Client: The target is a cyclic nucleotide-binding domain-containing protein from Rotaria.

Target sequence: MIEIHKVNLCSYSSSIWFKLIQPRTATVRATTDGKLWSIDRDTFSTLTVSFAIKQREKYLKFLHTVNFIQTFYARGWLSENRLQDLADALRPRYYVANQIVIKQDDTDAYEMFFIEYGSVKVTRQETDRTIRELKILGVGTCFGELALLENRPRYATVTALEECRLATLDAKSFENLLGFELKTKLKEFVDKEYATGTLDDAPKNKN

Starting nanobody, numbered sequentially: QVQLQESGGGLVQPGGSLRLSCAASGTITSLLYMGWYRQAPGKERELVASINADDLTPYAESVEGRFTISRDNVKNTLYLQMNSLKPEDTAMYYCRDFLTLSWGQGTQVTVSS

A model of the two together, with the target as the first chain:
Amino acid sequence: MIEIHKVNLCSYSSSIWFKLIQPRTATVRATTDGKLWSIDRDTFSTLTVSFAIKQREKYLKFLHTVNFIQTFYARGWLSENRLQDLADALRPRYYVANQIVIKQDDTDAYEMFFIEYGSVKVTRQETDRTIRELKILGVGTCFGELALLENRPRYATVTALEECRLATLDAKSFENLLGFELKTKLKEFVDKEYATGTLDDAPKNKN
Amino acid sequence: QVQLQESGGGLVQPGGSLRLSCAASGTITSLLYMGWYRQAPGKERELVASINADDLTPYAESVEGRFTISRDNVKNTLYLQMNSLKPEDTAMYYCRDFLTLSWGQGTQVTVSS
């Protein structure tokens, strides 16, 4: 009888507050002699709550620098509570220079990205196989949202130009947090803001 | 930390104007991402205007065309010009620095005949 499951304490989400009151889901059995460190539930809950609050605050400050977020928030289309939920859903992802973040024509478009640090290059391979540079995106911009909004393959390749820290939002979280009404407003916002050039200086990009 | 102090509130008749100020001091040296909020009695605090580093200034639908947010980086002061005031604009008004999530203490605006 073996009931060993890997316990990953590094997993972190907006639902961590709820998970701290769950019953144990598995039996863990030692396979070798060893020593363990223990931490009581109240101490663990306090530390994880403090970490969650700091992560939320970091992402809230960042989201306020993203133009469409700021606009939707000011219009009352995105509530303070929903903005906090969005901050809780963001996950960090790290890239090194020249690493591909999004590959053109990829049908597995399950995430959008916000740039917390660094810069990326957006390119498209044309039918004659030449590579065209569409734009360069920097801190405080986002990309990959159009594939989620329109349920289509990635329009372009996005490559890190330098070390990058990105905040990712998966498609399920995007759908749950934005809902039908807000997704419609985001699509209208992206379509109409090309003339103003305010969203990441790249609404002309159509990606 | 940053300290924010609002001023310029008061009693005004419908159709009147007021200009609110928010003086920033402390460790913050710029007003890159700021907002004005209001809270009417018994209601939740709501954002009415914001300004970003590129001078994008989105407004709540209820105040668009009547309110104007602006800043003076030399004086480290954020402004809210409120024109064509209505009784429903009566609230405590707060400024907020989004980069520190800091709040001011608020200034009361009362619109009544």

Consultant: All structures and binding effects here are computed, not measured.

Client: What happens with Y33W and M34Q in the nanobody's CDR1?

Consultant: The pair is predicted to destabilize the complex, so the starting design remains the incumbent. Tyr33 rests against target Thr65, while Met34 has no steady contact. The mutant has no reliable pose, so its contacts are unknown. Tryptophan may crowd the site, or glutamine may disturb a normally buried position.

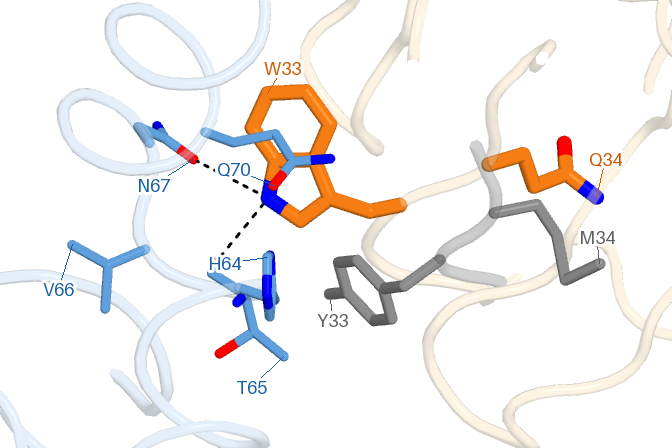
Y33W and M34Q near target His64 and Thr65, with old side chains gray, new ones orange and target residues blue, as in every close-up. These views use one predicted model apiece and draw its polar contacts as dashes; the description keeps to bonds found in a majority of the models.

Client: And S50T and P58L in CDR2, with L101D in CDR3?

Consultant: They are predicted to destabilize the complex, and no placement is trustworthy. In the incumbent, Ser50 grazes target Gln70 and Ala74, Pro58 nestles against Gln70, Thr71 and Ala74, and Leu101 lies on Glu57 and Lys61. Losing proline's compact ring could hurt, as could putting an acid beside Glu57.

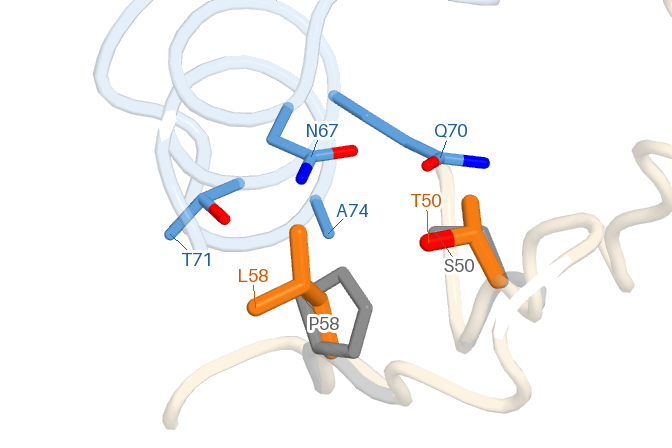
P58L and S50T overlaid on the incumbent's pose, near target Gln70, Thr71 and Ala74.

Client: How about Y33N, L56Q and L101T?

Consultant: Destabilization is predicted, with no dependable pose. All three put polar groups where the binder packs against the target: Tyr33 on Thr65, CDR2's Leu56 on Asn67, and Leu101 on Glu57 and Lys61. Together they may remove too much nonpolar surface.

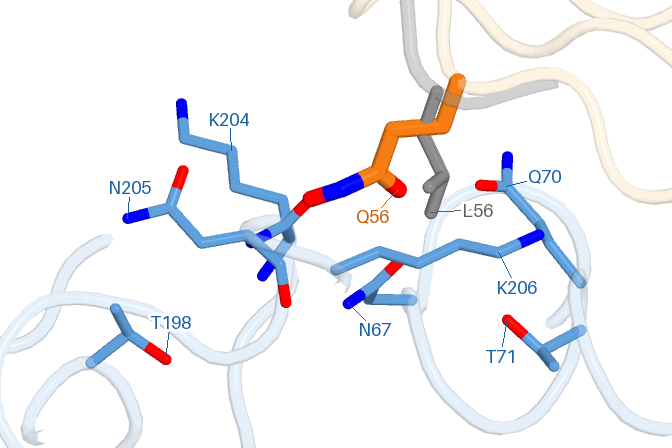
L56Q near target Asn67, Gln70 and Thr71.

Client: What do I51N, P58N and R96Y do?

Consultant: This mutant is predicted to destabilize the complex, and its position is uncertain. Ile51 only brushes target Gln70, but Pro58 packs closely and CDR3's Arg96 forms a salt bridge with target Glu80. Tyrosine cannot supply that charge, and asparagine lacks proline's rigidity.

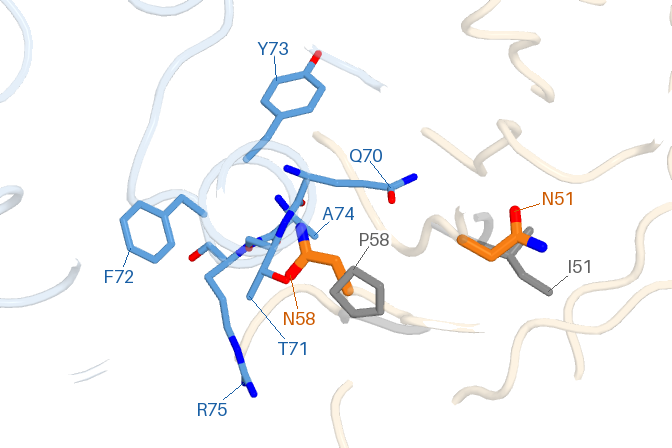
P58N and I51N overlaid on the incumbent's pose, near target Gln70, Thr71 and Ala74.

Client: Suppose we take Y33R, F98L and L99F?

Consultant: The prediction is a destabilized complex, without a credible pose. Two aromatic contacts are replaced: Tyr33 on target Thr65, and CDR3's Phe98 on target His64. Leu99 only skims Lys61 and Thr65, so a ring there may be poorly placed to compensate.

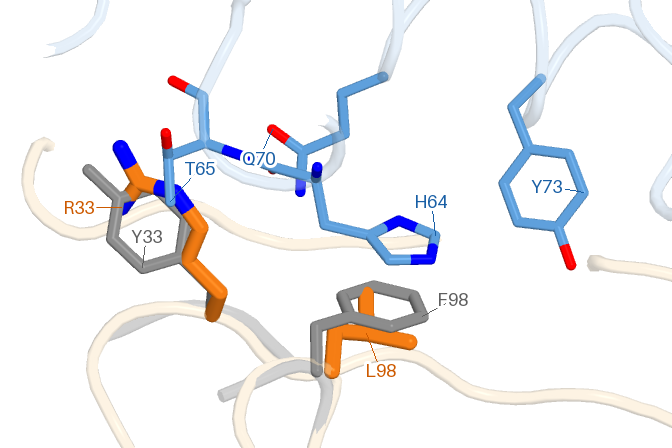
Y33R and F98L overlaid on the incumbent's pose, near target His64 and Thr65.

Client: What about L56P, L99I and T100D?

Consultant: Together they are predicted to destabilize the complex, leaving the pose unresolved. Leu99 and Thr100 make only glancing contact around target Lys61, while Leu56 packs against Asn67. Proline could distort CDR2, and any attraction between Asp100 and Lys61 appears insufficient to rescue the mutant.

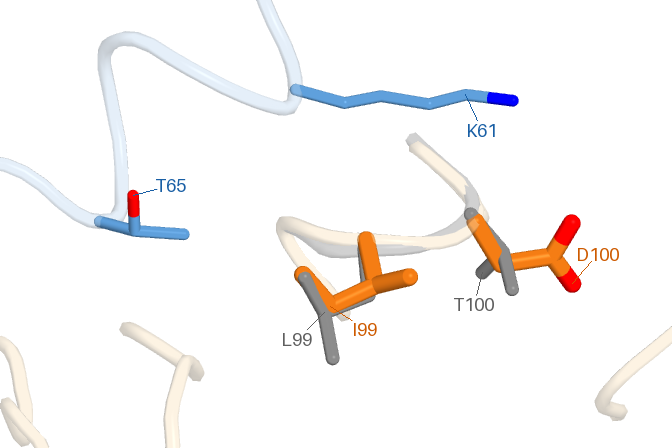
L99I and T100D overlaid on the incumbent's pose, near target Lys61 and Thr65.

Client: And T29S and L32K in CDR1, with T57P in CDR2?

Consultant: Predicted stability is essentially unchanged, so the incumbent stays. None of these positions steadily touches the target before or after, which may explain the tolerance. Binder Ser50 gains a hydrogen bond to target Gln70, without a net benefit.

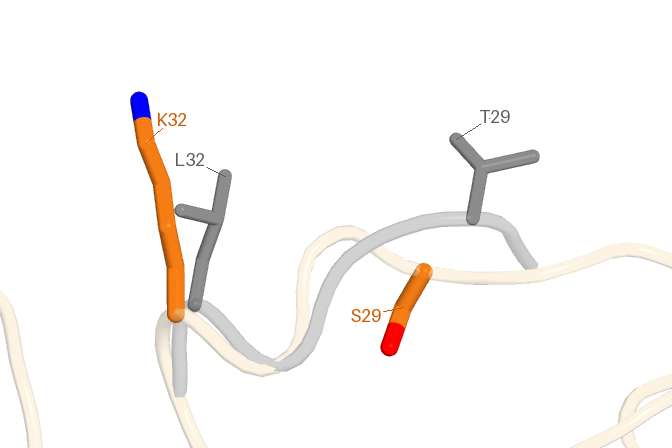
T29S and L32K, with the old binder overlaid on the new pose and no target residue close enough to draw.

Client: How does Y33V with Y59D fare?

Consultant: It is predicted to destabilize the complex, and no convincing pose emerges. Valine has less reach than the tyrosine resting on target Thr65. CDR2's Tyr59 lightly touches target Ala74 and Arg75, but its ring may also support the nanobody's fold, which aspartate would do poorly.

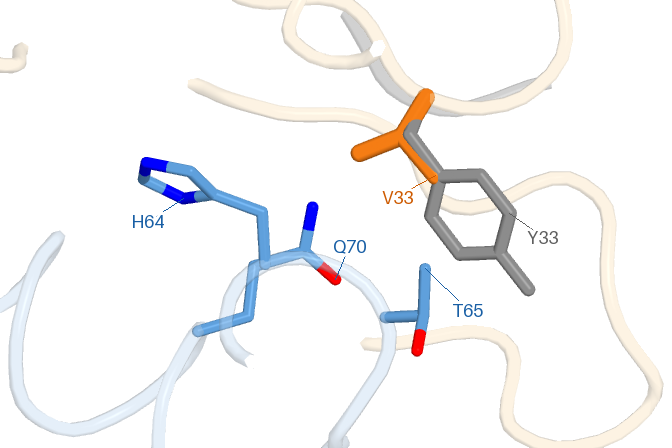
Y33V overlaid on the incumbent's pose, near target His64, Thr65 and Gln70.

Client: What comes of N52K, L56I and Y59V?

Consultant: These CDR2 substitutions are predicted to destabilize the complex, with no settled placement. Asn52 hydrogen-bonds to target Asn67, and Leu56 packs on the same residue. A long lysine and a differently branched isoleucine might disrupt both contacts, though losing Tyr59 could also matter.

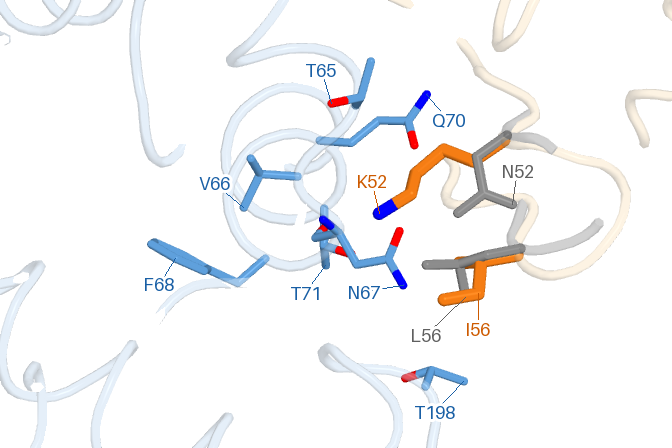
N52K and L56I overlaid on the incumbent's pose, around target Asn67.

Client: And P58V with L101E?

Consultant: Again the substitutions are predicted to destabilize the complex, and the pose is unreliable. Valine is near proline's size but may not reproduce its fit against target Thr71 and Ala74. Glutamate could pair with target Lys61, but it also brings like charge toward Glu57.

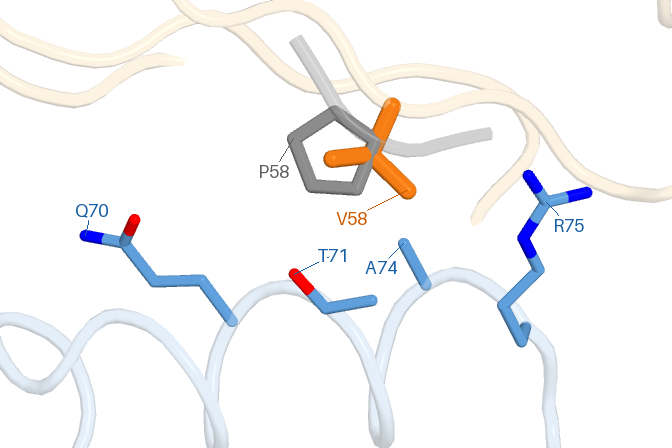
P58V near target Gln70, Thr71, Ala74 and Arg75.

Client: What about I51G, Y59P and L101T?

Consultant: A destabilized complex is predicted, with no dependable pose. Ile51 and Tyr59 have little target contact, but glycine and proline could disturb the strands around CDR2. Threonine also offers less surface than Leu101 to target Glu57 and Lys61.

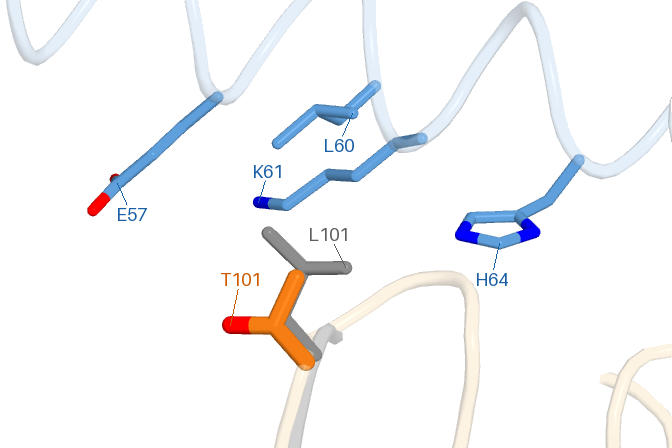
L101T overlaid on the incumbent's pose, near target Glu57, Leu60 and Lys61.

Client: How do T29S, Y33S and L56W fare?

Consultant: They are predicted to stabilize the complex, and this mutant becomes the incumbent. Where leucine packed only on target Asn67, Trp56 also reaches Phe189 and hydrogen-bonds to Thr71 and the Asn67 backbone. Ser33 merely grazes His64 and Thr65, and Ser29 makes no steady contact.

Elsewhere, binder Ser50 and Asp54 gain hydrogen bonds to Gln70 and Asn67 respectively, and Asn52 packs on Thr65, while Ala60 loses its backbone bond to Ala74. The richer CDR2 contacts plausibly offset the missing Tyr33 ring, though no substitution is isolated.

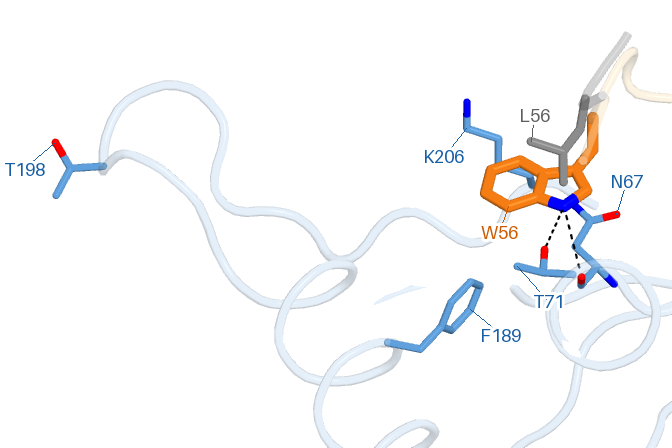
L56W near target Asn67, Thr71 and Phe189.

Client: What do I28T, S30N and S33Y do in CDR1?

Consultant: This mutant is also predicted to stabilize the complex, and it takes over as incumbent. The restored Tyr33 packs on target Thr65 again, while positions 28 and 30 stay out of steady contact. Binder Tyr59 gains a backbone hydrogen bond to target Arg75. The Asn52 packing and the Asp54 bond disappear, as does Trp56's bond to the Asn67 backbone. The ring's broader surface may help, but the credit belongs to the set.

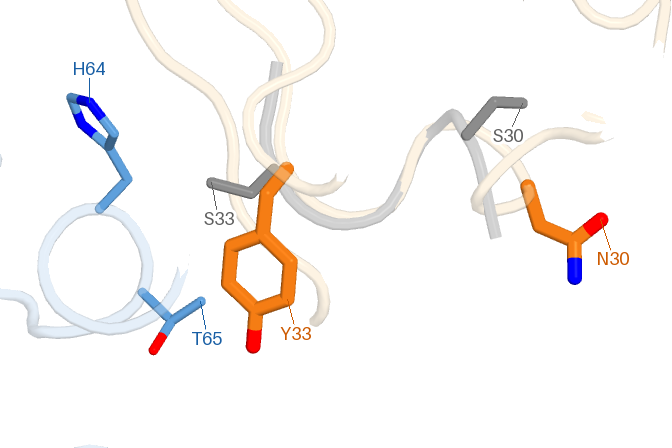
S33Y and S30N, with target His64 and Thr65.

Client: And S50A, P58H and R96I?

Consultant: They are predicted to destabilize the complex severely, leaving no credible pose. Alanine cannot make Ser50's hydrogen bond to target Gln70, and histidine may be too bulky for Pro58's place against Thr71 and Ala74. Arg96 now only brushes His64, Tyr73 and Glu80, so a lost salt bridge is an unlikely explanation.

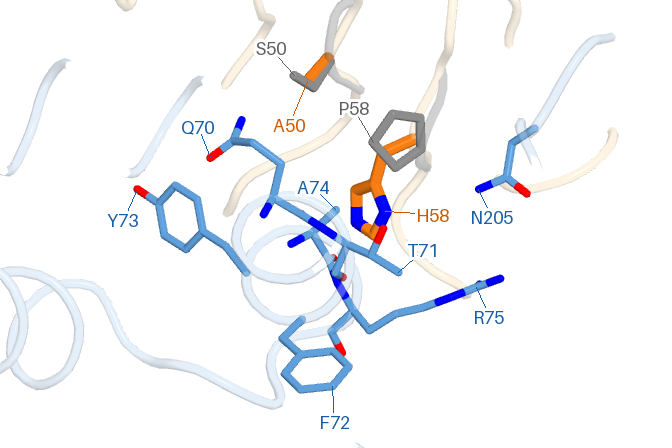
P58H and S50A overlaid on the incumbent's pose, near target Gln70, Thr71 and Ala74.

Client: What about R96T, F98Y and L99F in CDR3?

Consultant: Strong destabilization is predicted, and the placement is uncertain. Of the three original residues, only Phe98 packs firmly, against target His64. An added hydroxyl might fit badly there, or the substitutions might reshape the loop. Both mutants altering Phe98 also carry L99F, so those effects cannot be separated.

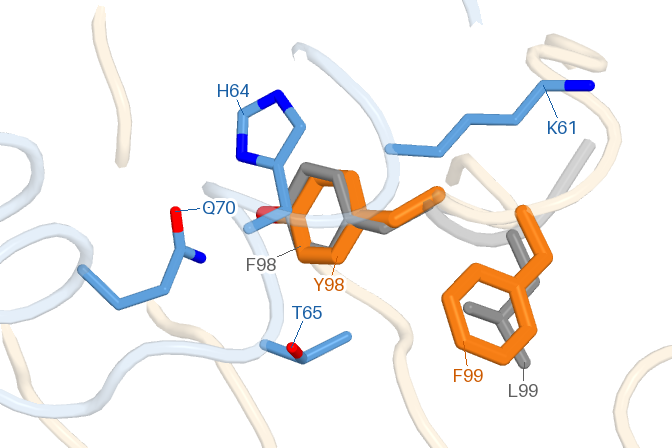
F98Y and L99F overlaid on the incumbent's pose, near target Lys61, His64 and Thr65.

Client: How does L32K with T57L fare?

Consultant: The pair is predicted to stabilize the complex and is carried forward. Neither new side chain steadily touches the target, and Thr57's hydrogen bond to the backbone of target Asn205 is lost. Neighboring Trp56 regains its bond to the Asn67 backbone and packs on Phe189, while Leu101 slips off Glu57. The benefit may be indirect, through how CDR2 sits.

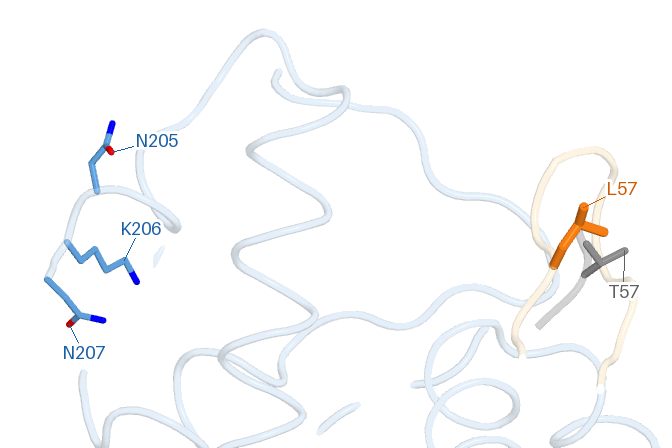
T57L near target Asn205, Lys206 and Asn207.

Client: And T28D in CDR1, with A53K and W56L in CDR2?

Consultant: These are predicted to stabilize the complex, giving a new incumbent. Leu56 keeps the packing on target Asn67 but gives up tryptophan's hydrogen bonds and its contact with Phe189. Asp28 and Lys53 have no steady partners, and Leu101 returns to target Glu57. The contacts do not readily explain the gain.

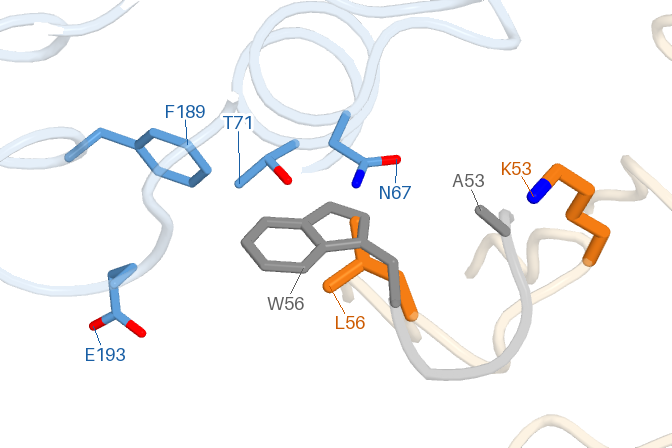
W56L and A53K near target Asn67, Thr71, Phe189 and Glu193.

Client: Which design is best overall?

Consultant: That last mutant, which is predicted to form a far more stable complex than the start, with a confidently modelled interface.

Final sequence: QVQLQESGGGLVQPGGSLRLSCAASGTDSNLKYMGWYRQAPGKERELVASINKDDLLPYAESVEGRFTISRDNVKNTLYLQMNSLKPEDTAMYYCRDFLTLSWGQGTQVTVSS

It carries I28D, T29S, S30N, L32K, A53K and T57L, with Tyr33 and Leu56 restored. None of the six steadily contacts the target, so they probably act indirectly, perhaps through loop shape or surface charge.

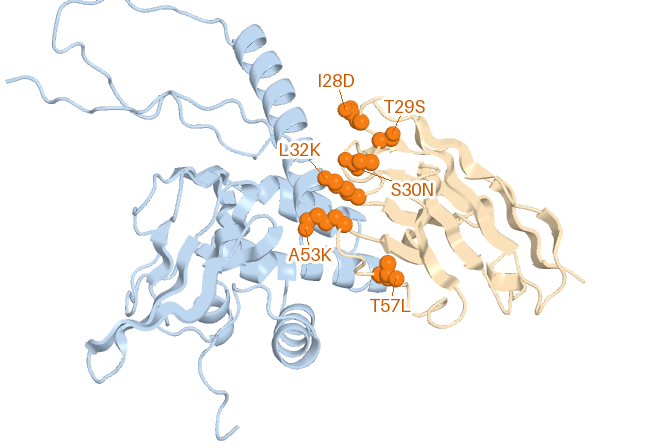
The final complex, with the target pale blue, the binder pale orange and side chains differing from the start as orange spheres.

Client: So what does this target want from a binder?

Consultant: The predictions favor nonpolar packing along its helices, edged with polar contacts. Binder Leu101 covers target Glu57, Leu60 and Lys61, Phe98 meets His64 and Gln70, and Tyr33 rests on Thr65. Compact Pro58 fits against Thr71 and Ala74. In the framework, Tyr37 packs on and hydrogen-bonds to Tyr73, Leu47 covers Tyr73 and Ala74, and Glu64 forms a salt bridge with Arg75, although these three were never varied.

Small polar side chains suit positions 50 and 52, bonding to target Gln70 and Asn67, and Tyr59's backbone bonds to Arg75. Position 56 accepts leucine or tryptophan against Asn67, and position 33 tolerates serine alongside Trp56.

The predictions disfavor replacing Pro58, putting polar or acidic residues at 101, and disturbing Tyr59, Arg96 or Phe98, though each warning rests on combined substitutions. They favor preserving this contact surface and varying the loop positions beside it, where polar and charged side chains are often accommodated.